Biochemist: This site on a DUF2325 domain-containing protein sets a greasy patch among charged and polar side chains. How does an antibody Fv cover the hydrocarbon while satisfying the polar groups around it?

The target: MSVVIIGGNDRMISEYKQICKEYQCKAKVFTQMPGNLKGQIGNPDLLVLFTSTVSHKMINSALKEASKKNLSIARCHSASSTALKSILSDHFIVS

The starting Fv: VH: QVQLQESGPGLVAPSQSLSITCTVSGFSLRRSEINWVRQPPGKGLEWLGMITPSGRTYYNSALKSRLSISKDNSKSQVFLKMNSLHTDDTARYYCARMNVLSPNYWGQGTTVTVSS VL: DIVLTQSPASLSASVGETVTITCRASGNIYGDLAWYQQKQGKSPQLLVYYASILEDGVPSRFSGSGSGTQYSLKINSLQPDDFGSYYCQHDSTFPYTFGGGTKLEIK

In silico complex, binder last:
């Protein structure tokens, strides 16, 4: 399973990846606007947007790309570990 | 082509239970969240609840004690149950792959009348 | 629960006019707001998502705006096809809720 995370805290990138790993997911994390958003997003199983830490331009670009690709997407204002765990629990089965 | 289609009982007596089946095609139910929404005649839309890809459920606070949502990924079906029906539960019931994000897909709805 | 209060509940306008419908949330929803159009006897159709992004195929005379607790849908140059009901909806936190609706009648 693959997850793309857009936004969040730079200092939490390792923690985001570790949490995703506990759900058997590989994570890419972009806390800043990538130069090629379309190519960098790819076709993940889930796109996570932490909206409190990113510009409106980045959010709008990510949402439009997700719509074009018919991606599963989750938005959350909070970028906490608890918020990410809740999102992952909604989308992936924990065995 | 994406489709959602509701199938329900049409007419149900008060105090009985309502069961509606949403059959989906053209997309993966396993990876989708499915919402239930109803609309009483001449009135607005009311969100009832949803089931997540992982099978977690969330409900309208006022109706939570009477609602149950479940799914069968292998049959591409989502189920709504509502217990202890009142005449106020008369409505058109929709299943939808909706969120405030695109793309958004709705079934045509099925009318349920609660009457003696 | 977040309550969405739509106004007006109904309005009549002529073809070519500009109208604005408002949606006020009882708490911050951080732009997690959609606008739906529902024509008589039909399922709702998404117009705007994330407060201001127009769904593909929706005419550019529709626009959404707002932040925090206050949101608007604006329809420029009303067409006969625009009559029907309009609903706002949020998915910021559970439970999701709809506004009470706005019935738009074309004179």
């Amino acid at each position: 399973m693959s997850v793309v995370i857009i936004g969040g805290n730079d200092r939490m990138i390792s923690e985001y990846k570790q949490i995703c790993k506990e759900y058997q997911c590989k994570a890419k994390v972009f806390t800043q606007m990538p130069g090629n958003l379309k190519g960098q997003i790819g076709n993940p199983d889930l796109l996570v947007l932490f909206t409190s830490t990113v510009s409106h331009k980045m959010i709008n670009s990510a949402l439009k790309e997700a719509s074009k690709k018919n991606l599963s997407i989750a938005r959350c204002h909070s970028a906490s570990s608890t918020a990410l765990k809740s999102i992952l629990s909604d989308h992936f089965i924990v065995s | 082509q994406v489709q959602l289609q509701e199938s329900g009982p049409g007419l149900v007596a008060p105090s009985q239970s309502l069961s509606i089946t949403c059959t989906v095609s053209g997309f993966s139910l396993r990876r989708s969240e499915i919402n239930w929404v109803r609309q009483p005649p001449g009135k607005g839309l009311e969100w009832l609840g949803m089931i997540t890809p992982s099978g977690r459920t969330y409900y309208n606070s006022a109706l939570k004690s009477r609602l149950s949502i479940s799914k069968d990924n292998s049959k591409s079906q989502v189920f709504l149950k509502m217990n202890s029906l009142h005449t106020d539960d008369t409505a058109r019931y929709y299943c939808a792959r909706m969120n405030v994000l695109s793309p958004n897909y709705w079934g045509q709805g099925t009318t349920v009348t609660v009457s003696s | 629960d977040i309550v969405l209060t739509q106004s007006p509940a109904s309005l009549s306008a002529s073809v070519g006019e500009t109208v604005t419908i408002t949606c006020r949330a009882s708490g911050n929803i951080y732009g997690d707001l959609a606008w739906y159009q529902q024509k008589q006897g039909k399922s709702p159709q998404l117009l705007v998502y994330y407060a201001s992004i127009l769904e593909d195929g929706v005419p550019s005379r529709f626009s959404g705006s707002g932040s925090g607790t206050q949101y608007s849908l604006k329809i420029n140059s009303l067409q006969p096809d625009d009559f029907g009901s309009y609903y706002c909806q949020h998915d910021s936190t559970f439970p999701y809720t709809f506004g009470g609706g706005t019935k738009l009648e074309i004179k």

Structural biologist: Every structure and binding outcome here is a computed prediction, not a measurement. Numbering runs sequentially along each chain, and binder residues carry VH or VL.

Biochemist: Do the swaps VH P53E and VL Y50F favour or disfavour complex formation?

Structural biologist: They are predicted to disfavour it strongly, so the parent sequence stays. VH Pro53 originally rests against target His91, and VL Tyr50 against target Ile59, Leu63 and Arg75. The mutant cannot be placed reliably, so contacts cannot apportion the blame.

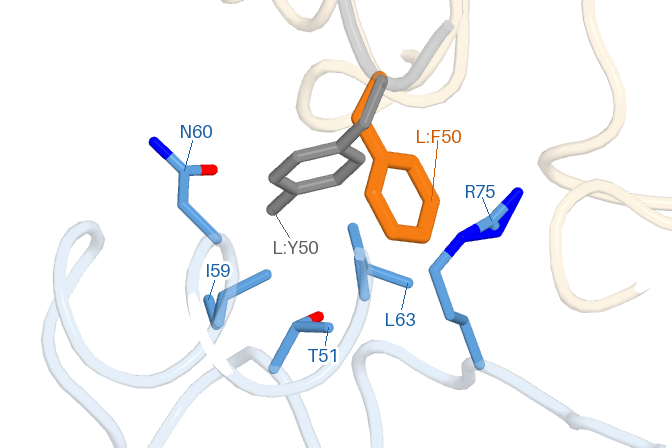
VL Y50F overlaid on the parent pose near target Ile59, Leu63 and Arg75, with the old side chain grey, the new orange and target residues blue. In every panel, a dashed line is a polar contact in that particular model; the text follows the consensus of the predictions, so the two can differ.

Biochemist: Claim: VL G31Y with VL S52D makes a better binder. Agree or disagree?

Structural biologist: Agree, it is predicted to bind better and becomes the parent sequence. Neither position had a steady partner. Now VL Tyr31 leans on target His56, while VL Asp52 hydrogen-bonds to target His56 and Asn60. Together they apparently outweigh a lost hydrogen bond between VH Ser102 and target Ser67.

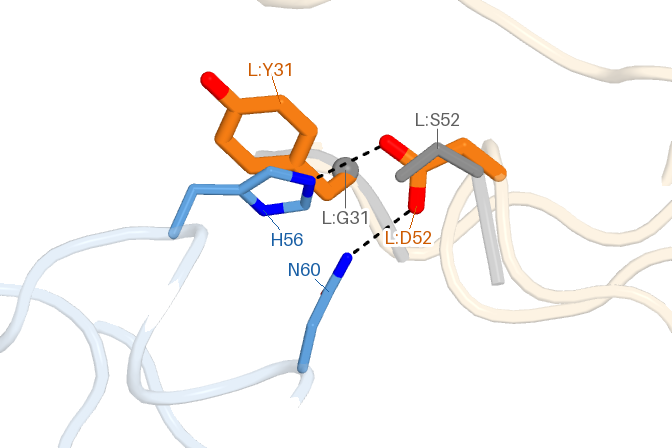
VL G31Y and S52D beside target His56 and Asn60.

Biochemist: Does the mutant with VH N99H and VL D91G gain or lose affinity?

Structural biologist: It gains predicted affinity, and both swaps carry forward. VL Asp91's salt bridge to target Arg75 disappears, leaving VL Gly91 and the newly arrived VH His99 just grazing that arginine. VL Asp32 already pairs with it, so a second carboxylate may not repay the cost of shedding its water.

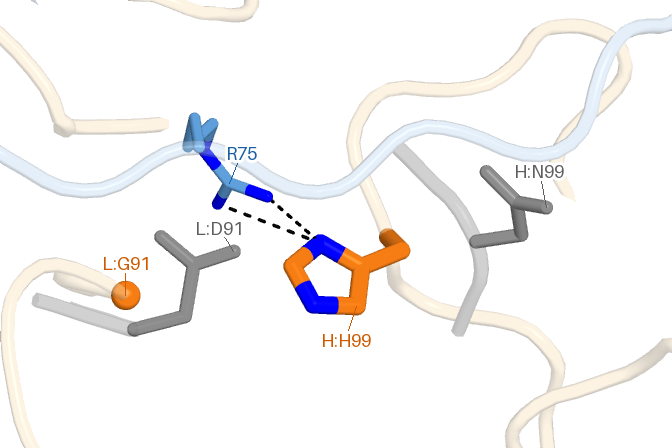
VH N99H and VL D91G around target Arg75.

Biochemist: I'm tempted to drop VL Y30Q with VL Y31N. Would I miss a better binder?

Structural biologist: No, drop it; predicted binding declines. The amides still meet target His77 and His56, respectively, but probably offer histidine less surface than aromatic rings do.

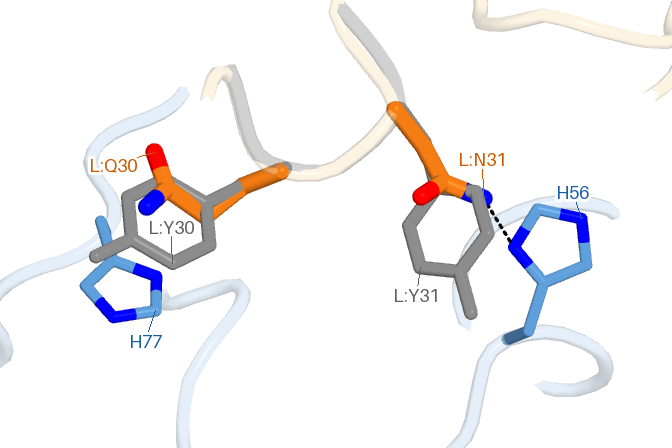
VL Y30Q and Y31N with target His56 and His77.

Biochemist: Is complex formation favoured by VH S102E with VL Y50S?

Structural biologist: It is heavily disfavoured in the prediction, so neither stays. VH Ser102 brushed target Asn70, whereas glutamate finds no steady partner. VL Tyr50 covered target His56, Ile59 and Leu63; serine instead hydrogen-bonds to target His56, Asn60 and Arg75, and the binder shifts. Polar bonds seem a poor substitute for covering that patch.

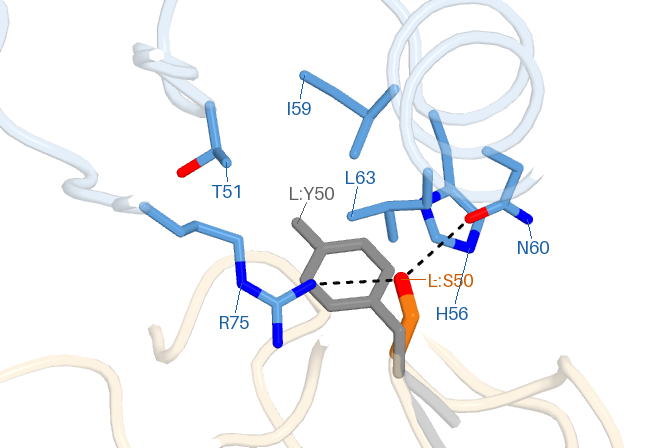
VL Y50S among target His56, Ile59, Asn60, Leu63 and Arg75.

Biochemist: Suppose I claim that VH M98I with VH P103M binds better. Do you agree?

Structural biologist: Yes, modelled binding improves, and this becomes the parent sequence. Neither position steadily touches the target before or after. Nearby VH Val100 gains contact with target Leu63, hinting at a loop adjustment, but direct contacts don't explain the gain.

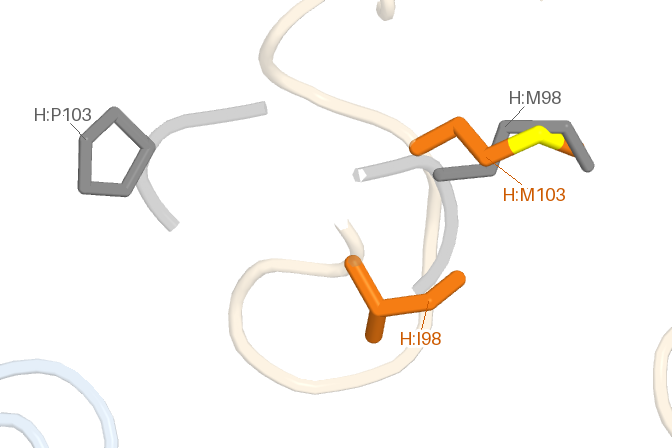
VH M98I and P103M, with the old binder overlaid on the new pose and no target residue close enough to draw.

Biochemist: Is affinity gained or lost with VL G91D and VL S92H?

Structural biologist: Lost, by prediction, so the parent sequence stands. VL Asp91 keeps glycine's backbone hydrogen bond to target Arg75 and restores the salt bridge, while VL His92 reaches target His77, as serine did not. However, VH Leu101 loses its backbone bond to target Arg75. Added contacts need not add up to an improvement.

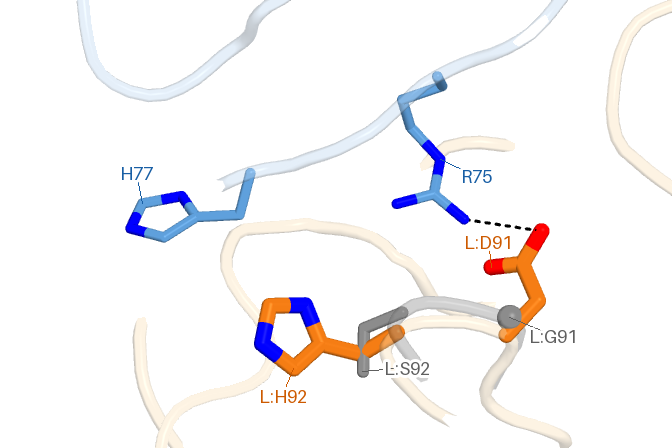
VL G91D and S92H near target Arg75 and His77.

Biochemist: Would skipping VH R31F with VH R56H mean missing a better binder?

Structural biologist: No, expected binding is about the same, and the arginines stay. VH Arg31's hydrogen bond to target Ser72 gives way to glancing contact. VH His56 still lies against target Ser89, but loses arginine's bond to target Ser86 and replaces its salt bridge to target Asp90 with a hydrogen bond. Neither arginine looks essential.

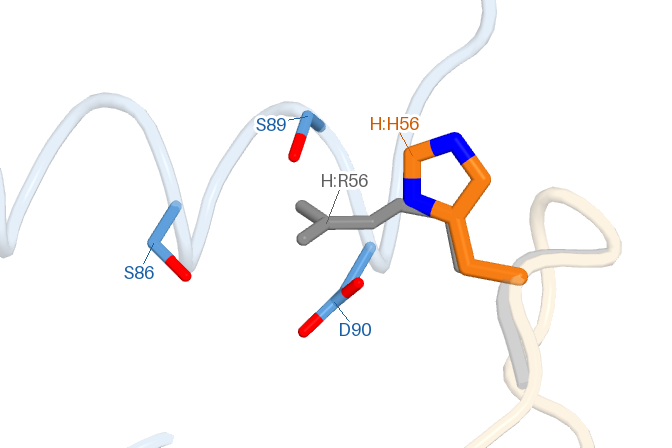
VH R56H beside target Ser86, Ser89 and Asp90.

Biochemist: Do VH Y58N and VH V100Y favour the complex or disfavour it?

Structural biologist: They sharply disfavour the modelled complex and are discarded. VH Tyr58 nestles against target Asp90 and hydrogen-bonds to it; asparagine does neither. VH Val100 fits against target Leu63, Ser67 and Ile73, whereas tyrosine leaves the leucine and adds bonds to target Ala66, Asn70 and Leu71. Either the lost anchor or the extra bulk could be responsible.

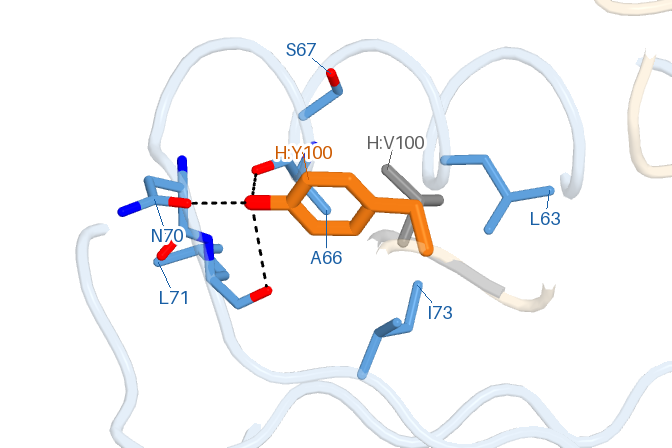
VH V100Y among target Leu63, Ala66, Ser67, Asn70, Leu71 and Ile73.

Biochemist: Claim: VH Y58L with VL G91R beats the parent sequence. Agree?

Structural biologist: Disagree; it is predicted to bind worse and is set aside. Leucine gives up tyrosine's hold on target Asp90. VL Arg91 keeps the backbone bond to target Arg75 but brings two positive charges together, which presumably repel.

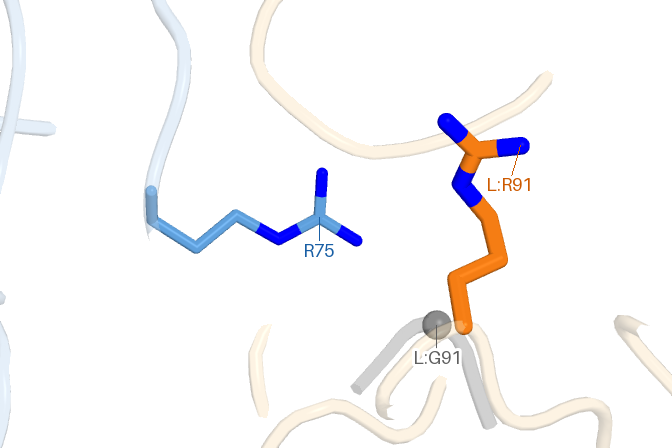
VL G91R next to target Arg75.

Biochemist: Which way does affinity move with VL Y30N and VL G91D?

Structural biologist: Computed affinity falls, so neither is kept. VL Asn30 still meets target His77, with a smaller surface. VL Asp91 again forms its salt bridge while VH Leu101 loses its bond to target Arg75, and VH Val100 leaves target Leu63. Aspartate may disturb the neighbouring loop.

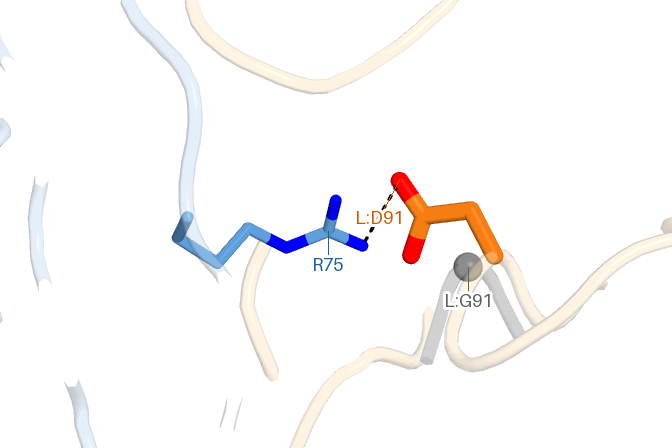
VL G91D beside target Arg75.

Biochemist: If I drop VH Y58S with VL Y49K, do I lose a better binder?

Structural biologist: No, let it go; modelled binding weakens. VL position 49, in the framework, only skims target Ser67 either way. VH Ser58 loses tyrosine's contacts with target Asp90, the likelier cause, though VL Ile53 also leaves target Lys64.

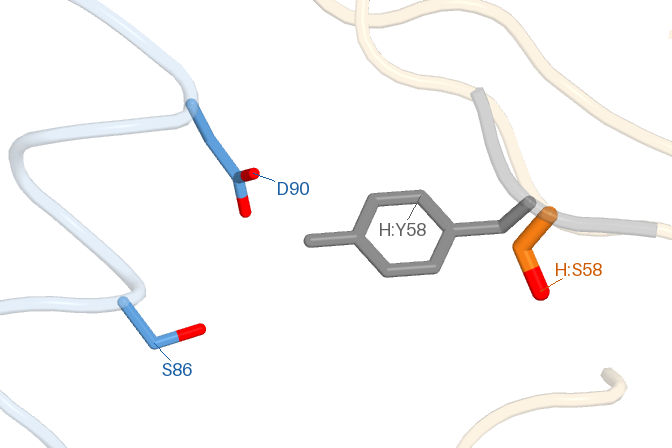
VH Y58S near target Ser86 and Asp90.

Biochemist: Is association favoured or disfavoured by VL Y50F with VL I53V?

Structural biologist: Neither; the prediction is about level, and the parent sequence stays. Phenylalanine still covers target His56, Ile59 and Leu63, suggesting that the hydroxyl is dispensable and casting suspicion on VH P53E in the first mutant. Valine keeps target Asn60 and Lys64 but loses Leu63, which VL Tyr49 picks up. VH Leu101's backbone bond disappears here too, so its loss alone hardly explains the earlier declines.

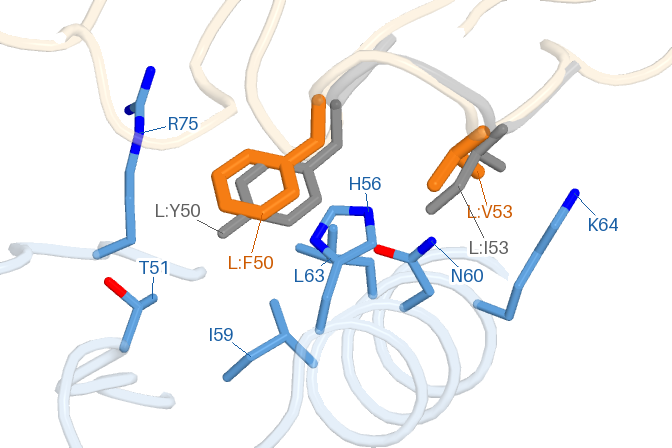
VL Y50F and I53V against target His56, Ile59, Asn60, Leu63 and Lys64.

Biochemist: I propose that VL D52S with VL G91D binds better. Agree or disagree?

Structural biologist: Disagree; predicted binding is worse, and neither carries forward. VL Ser52 merely grazes target His56 and Asn60, where aspartate made hydrogen bonds. Restoring VL Asp91's salt bridge to target Arg75 brings no rescue, and both swaps may contribute.

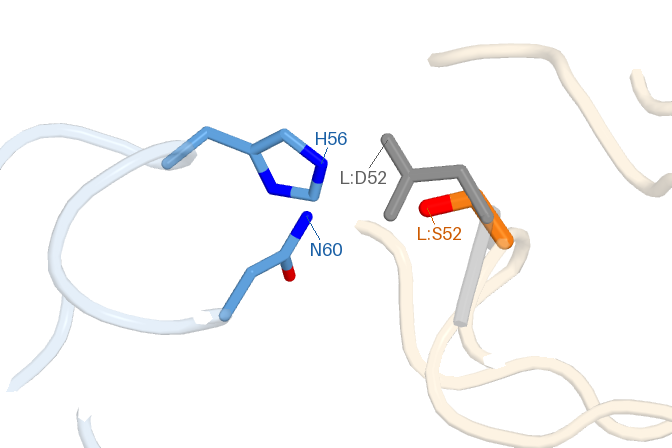
VL D52S with target His56 and Asn60.

Biochemist: Does VH V100W with VL Y50V gain or lose affinity?

Structural biologist: It loses a great deal of predicted affinity and is rejected. Tryptophan leaves target Leu63 and spreads over Ala66, Ser67, Asn70 and Ile73. VL Val50 retains target Leu63 but gives up His56 and Ile59. Plausibly one side chain is too large and the other too small.

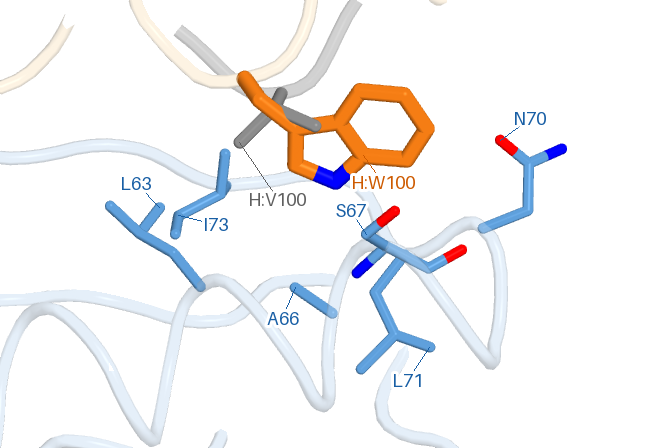
VH V100W among target Leu63, Ala66, Ser67, Asn70 and Ile73.

Biochemist: Which sequence comes out best overall?

Structural biologist: The one carrying VH M98I, N99H and P103M with VL G31Y, S52D and D91G. Its interface is confidently modelled, and its predicted binding is far better than at the start.

Its sequence: VH: QVQLQESGPGLVAPSQSLSITCTVSGFSLRRSEINWVRQPPGKGLEWLGMITPSGRTYYNSALKSRLSISKDNSKSQVFLKMNSLHTDDTARYYCARIHVLSMNYWGQGTTVTVSS VL: DIVLTQSPASLSASVGETVTITCRASGNIYYDLAWYQQKQGKSPQLLVYYADILEDGVPSRFSGSGSGTQYSLKINSLQPDDFGSYYCQHGSTFPYTFGGGTKLEIK

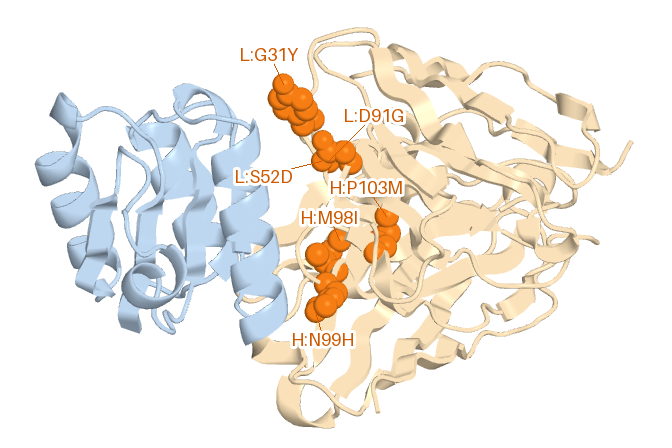
The whole final complex, with the target pale blue, the binder pale orange and side chains that differ from the start as orange spheres.

Biochemist: So what does this target want from a binder?

Structural biologist: The swaps come in pairs, so individual preferences are inferences. The predictions favour an aromatic ring at VL 50 over target Ile59 and Leu63, with aliphatic VH Val100 and Leu101 against target Leu63 and Ile73. They favour VL Tyr30 and Tyr31 against target His77 and His56, and a hydrogen-bonding VL Asp52 facing target His56 and Asn60.

Target Asp90 suits the ring and hydroxyl of VH Tyr58, supported by VH Thr52, Ser54 and Arg56. Target Arg75 suits a single carboxylate, VL Asp32, with glycine at VL 91. The predictions argue against either charge at VL 91, bulky aromatics at VH 100, small residues at VL 50, shorter side chains at VH 58 and, more tentatively, glutamate in place of VH Pro53.